Designing a minibinder for a phosphotyrosine protein phosphatase I domain-containing protein from Agaricomycotina

Target sequence: MASTSDAPQLKVLIVCLGNICRSPMGEAVLQDIAKKRGLDIVVDSCGTAGYHVGDEPDERTIAVCQKHGVPISSHARKVAKSDFTQFTHILASDENNFKNLISIKPENATAEVRLWGSYLDGKSIPDPYYGRTNAFENVFQQCVRLSNAFLDDVTAKANL

Starting binder sequence: SDKELFKKYLKASKFMLENVSEDAFDLREALTQFLNQAKKMVPDSENEEAEKKRLKKGFKILVKAYKKYLKEQKKKKKGGGKGGKKKR

Here is the predicted structure of the unmutated complex.
């Protein structure tokens, strides 16, 4: 592994509404898949709204990650304008998240802001908060597919 | 009793949704999801306690968010003094 002071590193921010269901799950899944691929990336998550700031992930998010052997540990935070220069990629879980991100994006932003689904099928991740347990399993499987699609895209571009 | 509470949640959330601007995407989405869930829970006598707890917590969060929204809207109108929000 060749690491220099200027080595480019992927820093990916997963975003949903409250940062307790979709984005902590997406953070955990993407980090796990990247690690299994031998990729050294930074992954974090946040919410467009501050409804749950300071909270751990929803117990159902934690349970589904544990079921699949995926480590998860985070506390909810709201997106900050500085995220748009600290991260290389900001991935919105759904169209409303995307619209909110674009509305607050500063002029000096350097991050590529996209709907996460735009790397695969263009679909949003449904908010499972009021759903039942199978909704969380469905989101987990979607995060796996989206993580693979994202990593395939960015690694193909880096390989030239 | 929980049935009557959830009916009150339905009425309040519908009122809030009707009074939130169309470009307040997060609040509108949260209110819509809450409304749909509360509507589903009113007639069902077999709602799980965890579902009830989440709905009650969700309502408190939405009320707080709605009050914050109203405060922000008041600041916008205060600058005009005449309610003119027209711009080009």
């Amino acid at each position: 592994m060749a690491s220099t002071s200027d080595a480019p590193q992927l820093k990916v921010l997963i975003v949903c509404l409250g940062n307790i269901c979709r984005s902590p799950m997406g953070e955990a899944v993407l980090q796990d898949i990247a690690k299994k691929r031998g990729l050294d990336i930074v992954v974090d998550s946040c919410g467009t709204a501050g409804y749950h700031v300071g909270d751990e992930p929803d117990e159902r998010t934690i349970a589904v990650c544990q079921k699949h052997g995926v480590p998860i540990s985070s506390h909810a935070r709201k997106v900050a304008k500085s995220d748009f220069t600290q991260f290389t990629h900001i991935l919105a879980s759904d169209e409303n998240n995307f619209k909110n991100l674009i509305s607050i994006k500063p002029e000096n932003a350097t991050a590529e802001v996209r709907l996460w689904g735009s790397y695969l099928d263009g679909k949003s991740i449904p908010d499972p908060y009021y759903g039942r347990t199978n909704a969380f399993e469905n989101v987990f499987q979607q995060c796996v597919r989206l993580s693979n699609a994202f990593l395939d895209d960015v690694t193909a571009k880096a390989n030239l | 009793s929980d049935k009557e509470l959830f009916k009150k949640y339905l009425k309040a959330s519908k009122f809030m949704l009707e009074n939130v601007s169309e470009d307040a995407f997060d609040l509108r989405e949260a209110l819509t999801q809450f409304l749909n869930q509360a509507k589903k829970m009113v007639p069902d006598s077999e709602n799980e306690e965890a579902e009830k707890k989440r709905l009650k917590k969700g309502f408190k969060i939405l009320v707080k968010a709605y009050k914050k929204y109203l405060k922000e809207q008041k600041k916008k109108k205060k600058g005009g003094g005449k309610g003119g929000k027209k711009k080009r």

All structures and binding effects described here are predicted by computation and have not been measured in a laboratory.

1. Is a variant with D to P at position 26 and A to Q at position 30 better than, worse than or tied with the reference, the best design so far and here the starting binder? It is predicted to bind worse. In the binder's second helix, D26 rests against target L17 and T48 and hydrogen bonds to T48 and N100, while A30 grazes target L17 and Y51. The variant has no reliable placement on the target. Proline cannot make aspartate's side-chain hydrogen bonds, and glutamine needs more room than alanine, but the effects cannot be separated here.

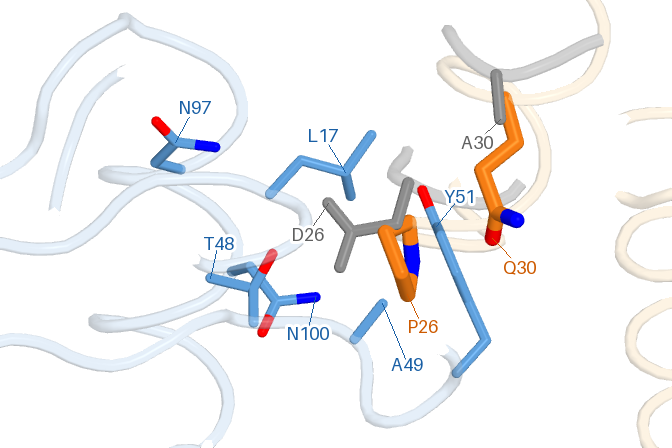
D to P at position 26 and A to Q at position 30, with old side chains gray, new ones orange, and target residues, including L17, T48, Y51 and N100, blue. Only one of the repeated predictions is pictured each time, with dashes for its possible hydrogen bonds; the text goes by what most predictions agree on, which may be fewer bonds.

2. Should you expect A to G at position 30 to boost binding? No, expect a decline. Alanine's methyl group lightly touches target L17 and Y51, whereas glycine keeps no consistent contact. Glycine also makes a helix more flexible, so the cost may come from both lost packing and a less stable second helix.

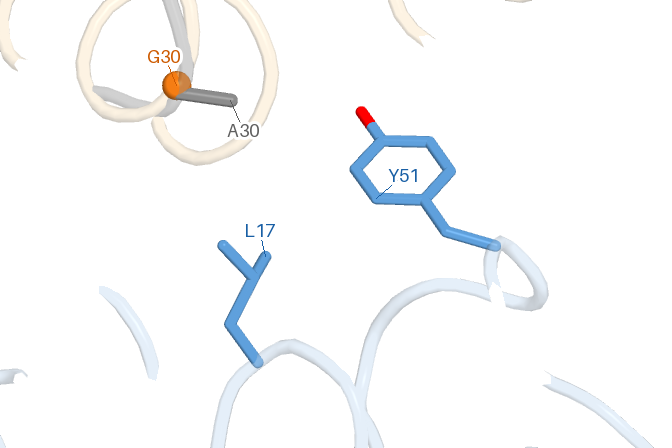
A to G at position 30, with target L17 and Y51.

3. How does G to W at position 58 change affinity for the target? It is predicted to lower it sharply. G58, in the binder's third helix, just brushes target Y130, and with tryptophan there the model finds no dependable binding arrangement. A glycine within reach of the target may mark a place with little room for a side chain, and tryptophan's is the largest of all.

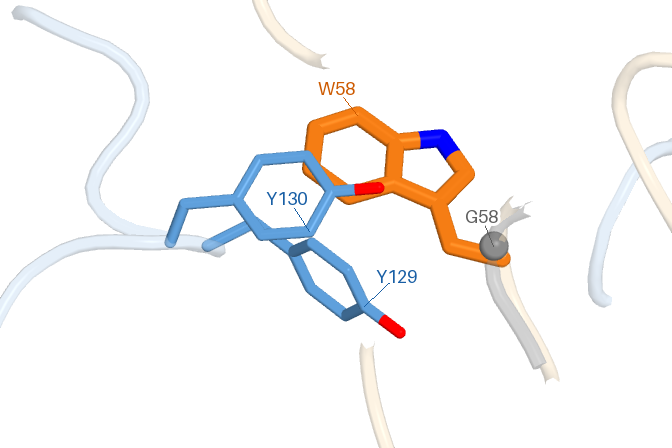
G to W at position 58, overlaid on the earlier design's pose, with target Y129 and Y130.

4. Does E to D at position 46 reduce binding? No, predicted binding holds, and the reference is unchanged. This binder loop residue has no lasting contact with the target in either form, and the substitution shortens the side chain while keeping its charge. Elsewhere, binder D26 gains a hydrogen bond to the backbone of target A49, without an evident benefit.

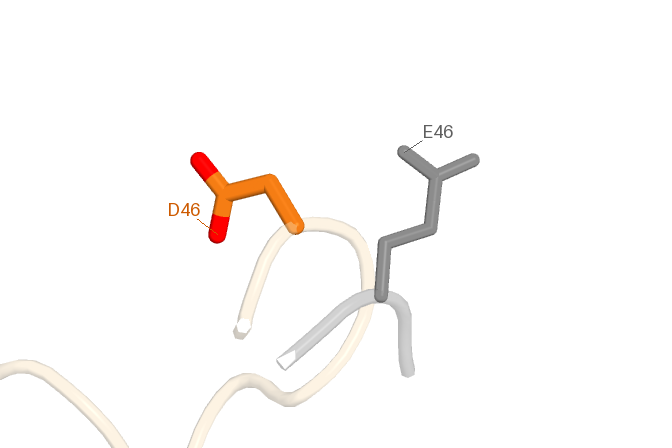
E to D at position 46, with no target residue near enough to show.

5. Would you keep or toss F to M at position 25 together with L to Y at position 55? Toss the pair, since predicted binding worsens. F25, in the second helix, lies against target K99 and N100, and L55, in the third, skims target Y130. The variant's position on the target is uncertain. Trading a rigid ring for flexible methionine could loosen one patch, and a bulky tyrosine could crowd the other, but either or both may be responsible.

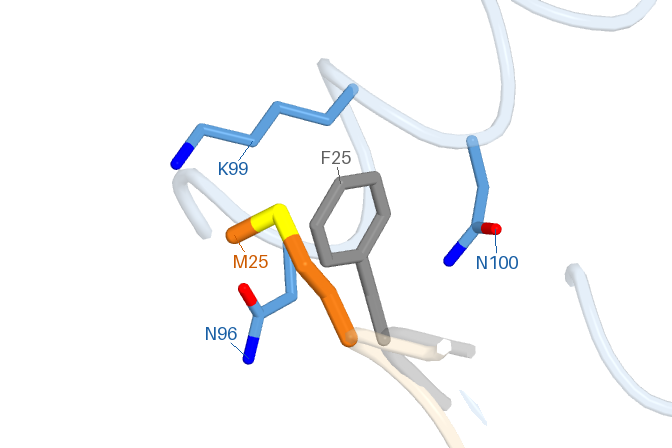
F to M at position 25, overlaid on the earlier design's pose, with target N96, K99 and N100.

6. Would the variant with E to D at position 51 bind more weakly than the reference, or more strongly? More weakly, the prediction says. E51, in the third helix, forms a salt bridge with target R132, while the aspartate variant cannot be placed with confidence. The charge is the same, but the side chain is one carbon shorter, which suggests that reaching the arginine takes glutamate's length.

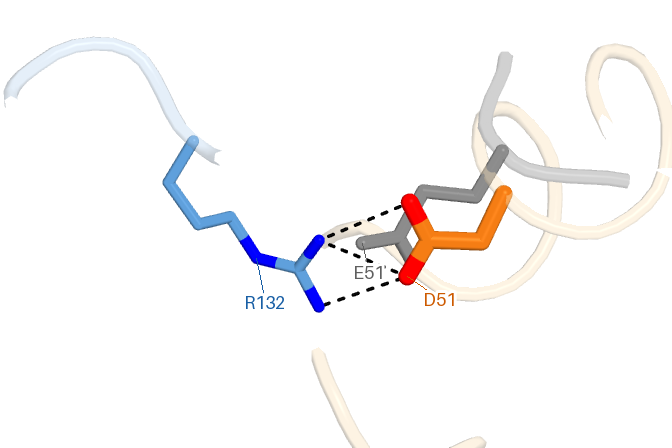
E to D at position 51, with target R132.

7. Better, worse or a tie: how would you tag A to M at position 30 combined with F to Y at position 34? The predicted tag is worse. Both sit in the second helix, where A30 lightly meets target L17 and Y51, and F34 lightly meets target Y130. No trustworthy complex emerges for the variant. Methionine adds bulk, and tyrosine adds a hydroxyl that needs space and a partner. Position 30 may suit only a small side chain, though the larger ones were never tried alone.

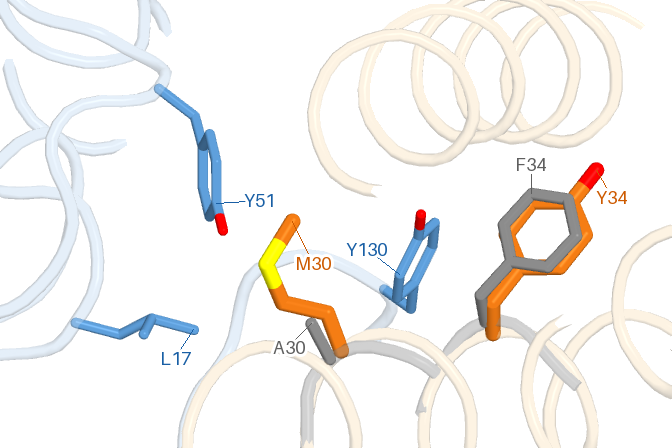
A to M at position 30 and F to Y at position 34, with target L17, Y51 and Y130.

8. Is a boost in binding likely from F to K at position 25? No, a decline is predicted. Phenylalanine packs against target K99 and N100, but lysine makes no persistent contact, and binder Q33 also loses its packing against target D127. The substitution replaces a broad nonpolar surface with a positive charge near the target's own K99, so lost packing and repulsion are both plausible causes.

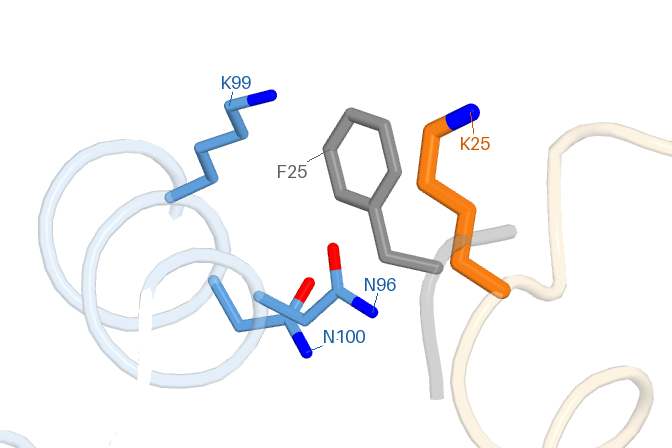
F to K at position 25, with target N96, K99 and N100.

9. What happens to affinity with F to Y at position 25 and E to R at position 51? Predicted affinity falls steeply. The reference has F25 against target K99 and N100 and E51 paired with target R132, whereas the variant has no convincing bound position. Arginine would put a positive charge opposite another, making it the more obvious suspect. The added hydroxyl at position 25 could also contribute, since neither substitution is tested separately.

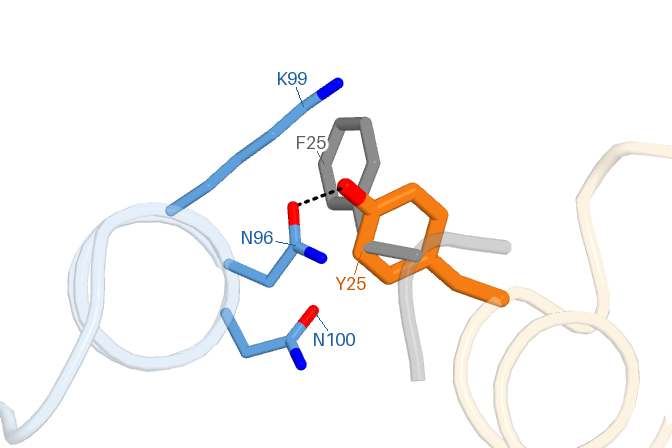
F to Y at position 25, with target N96, K99 and N100.

10. Does F to E at position 34 weaken binding? Yes, in the prediction it weakens it greatly. F34 touches target Y130 only lightly, yet the glutamate variant has no well-defined place on the target. So faint a contact hardly explains so large a loss. The ring may also support the packing of the binder's own helices, a job for which a charged side chain is poorly suited.

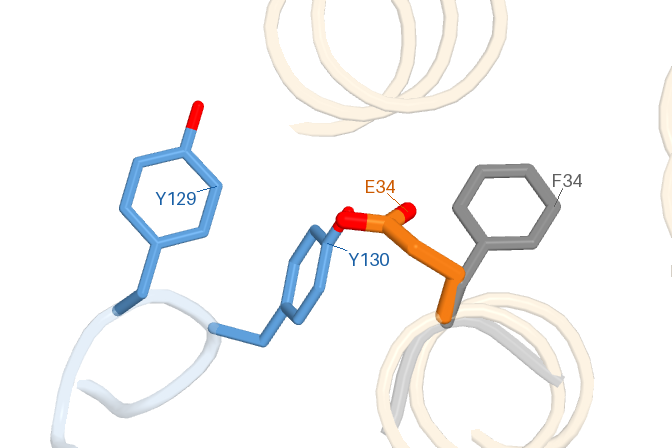
F to E at position 34, overlaid on the earlier design's pose, with target Y129 and Y130.

11. Is L to I at position 55 one to keep or to toss? Toss it, because modelled binding worsens. Leucine sits at the edge of target Y130, and with isoleucine the binding arrangement becomes unreliable. The residues are the same size and both nonpolar, but isoleucine branches nearer the backbone and is less at home in a helix. Shape therefore seems to matter here, although the light contact does not show how.

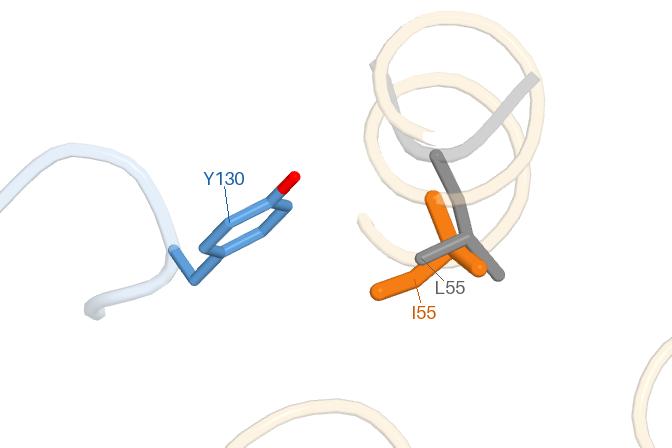
L to I at position 55, with target Y130.

12. Would F to I at position 25 together with Q to A at position 37 make binding weaker or stronger? Stronger, according to the prediction, and this variant becomes the reference. Where F25 lay against target K99 and N100, I25 lies against N96 and N100. Further along the second helix, A37 keeps the contact that Q37 made with target Y130. Smaller nonpolar side chains may let this helix settle more comfortably against the target, but the credit belongs to the pair.

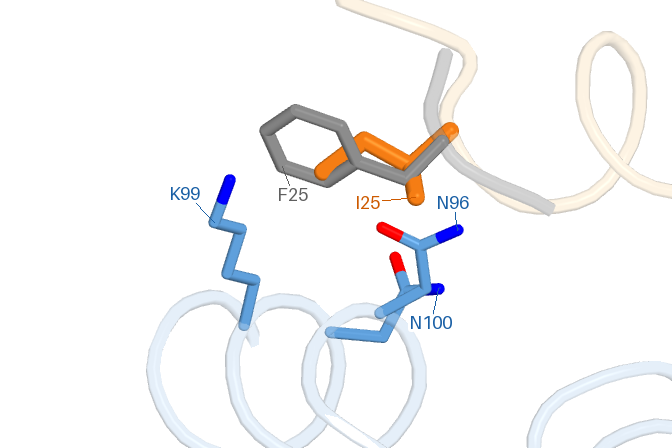
F to I at position 25, with target N96, K99 and N100.

13. How would you tag D to P at position 26 on this reference: better, worse or a tie? It is predicted to be better, and is carried forward. D26 packed against target L17, T48 and A49 and hydrogen bonded to T48 and N100. P26 gives up those bonds and nestles against T48, A49 and N100. Nearby, binder E29 gains packing against target L17 and N96 but loses its hydrogen bond to N96. Binder L27 loses a backbone hydrogen bond to target Y51, and binder Q33 leaves target Y130. A rigid, uncharged ring may fit this patch well enough to outweigh the losses. The decline with proline in the first variant may thus reflect the glutamine at position 30, or the different residues then at positions 25 and 37.

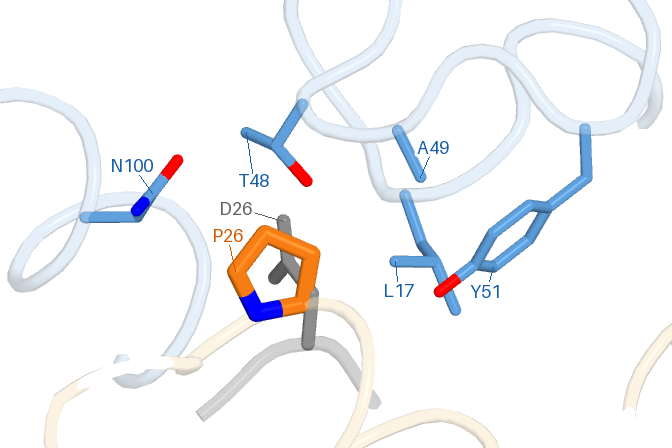
D to P at position 26, with target L17, T48, A49, Y51 and N100.

14. Should you expect E to Q at position 29 to strengthen binding? Yes, a gain is predicted, and the variant becomes the reference. E29, in the second helix, packs against target L17 and N96 but holds its negative charge close to target D94. Q29 keeps the packing and hydrogen bonds to D94 and N97. Glutamine has nearly the same shape as glutamate, but is neutral and can donate hydrogen bonds, so it probably turns a repulsion into an attraction.

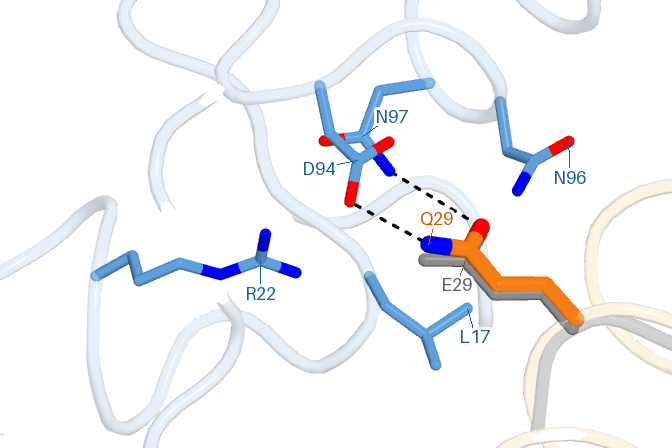
E to Q at position 29, with target L17, R22, D94, N96 and N97.

15. How does E to D at position 46 affect affinity on this reference? It leaves predicted affinity about the same, so E46 stays. As before, neither side chain engages the target steadily from this loop. The same shortening was costly at position 51, probably because glutamate there has a partner to reach.

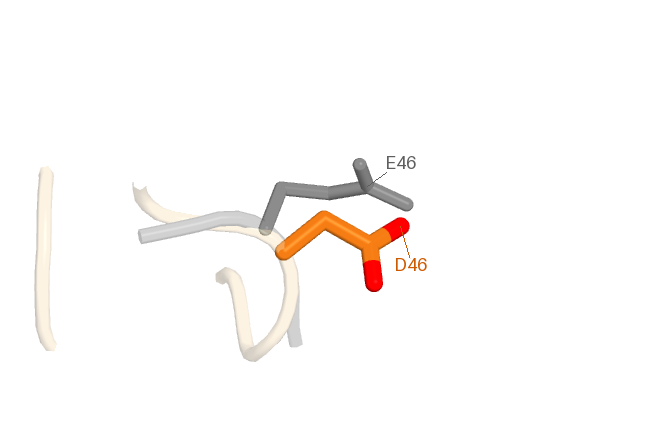
E to D at position 46, with no target residue close enough to draw.

16. Does K to A at position 74 reduce binding? No, computed binding is essentially unchanged, and the reference keeps K74. Neither lysine nor alanine makes sustained contact with the target from this part of the third helix. Both suit a helix, and the lost charge appears to matter little.

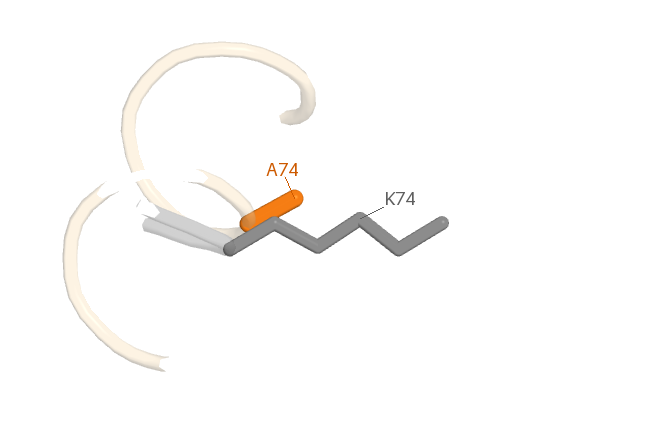
K to A at position 74, with no target residue in range of the close-up.

17. Keep or toss V to I at position 42 along with K to S at position 85? Either would do, as predicted binding is about equal, and the reference stands. Position 42 is in the second helix and position 85 in the binder's tail, and neither has a stable target contact before or after. A slightly larger nonpolar residue and one less positive charge appear to be tolerated together.

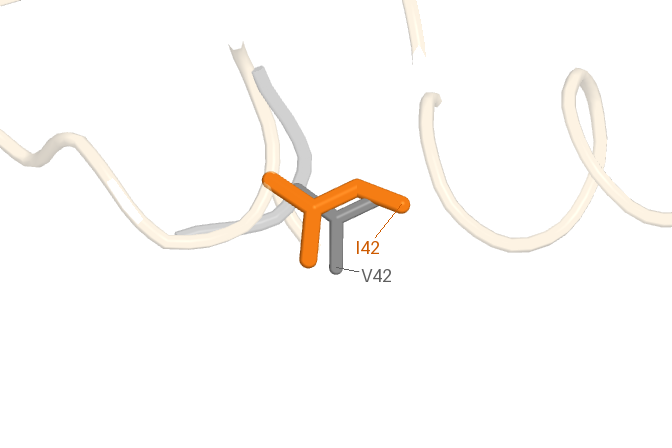
V to I at position 42, with no target residue nearby to show.

The best design overall is variant 14, which is predicted to bind far better than the starting binder and has a confidently modelled interface. It carries F to I at position 25, D to P at position 26, E to Q at position 29 and Q to A at position 37.

Final binder sequence: SDKELFKKYLKASKFMLENVSEDAIPLRQALTQFLNAAKKMVPDSENEEAEKKRLKKGFKILVKAYKKYLKEQKKKKKGGGKGGKKKR

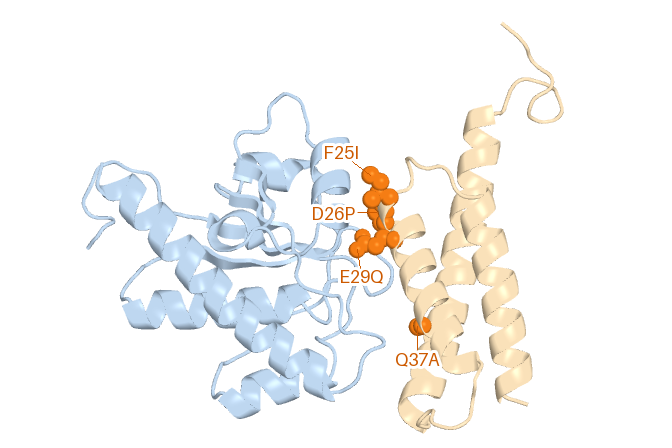
The whole final complex, with the target pale blue, the binder pale orange and the side chains that differ from the start as orange spheres.

The predictions favor a binder whose second helix meets this target with compact, uncharged side chains. Nonpolar I25 lies against target N96, K99 and N100, and rigid P26 against T48, A49 and N100. Position 29 is best served by a neutral hydrogen-bond donor facing target D94 and N97, and binder Q33 adds a hydrogen bond to target D127. Alanine fares best of the residues tried at position 30.

Around target Y130, they favor nonpolar packing from binder F34, A37 and L55, with glycine left at position 58. The third helix also supplies E51, an acid long enough to reach target R132, and I61 and A65, which rest against target Y51. Binder R54 packs against target R60 despite their like charges. Positions 33, 54, 61 and 65 were never varied, so their preferences remain open.

The predictions argue against lysine at position 25, a negative charge at 29 or 34, glycine at 30, a shorter acid at 51, isoleucine at 55 and tryptophan at 58. Larger residues at 30 and a positive charge at 51 also look unfavorable, though they were tried only alongside other substitutions. The changes at positions 42, 46, 74 and 85, which do not steadily touch the target, offer no predicted gain.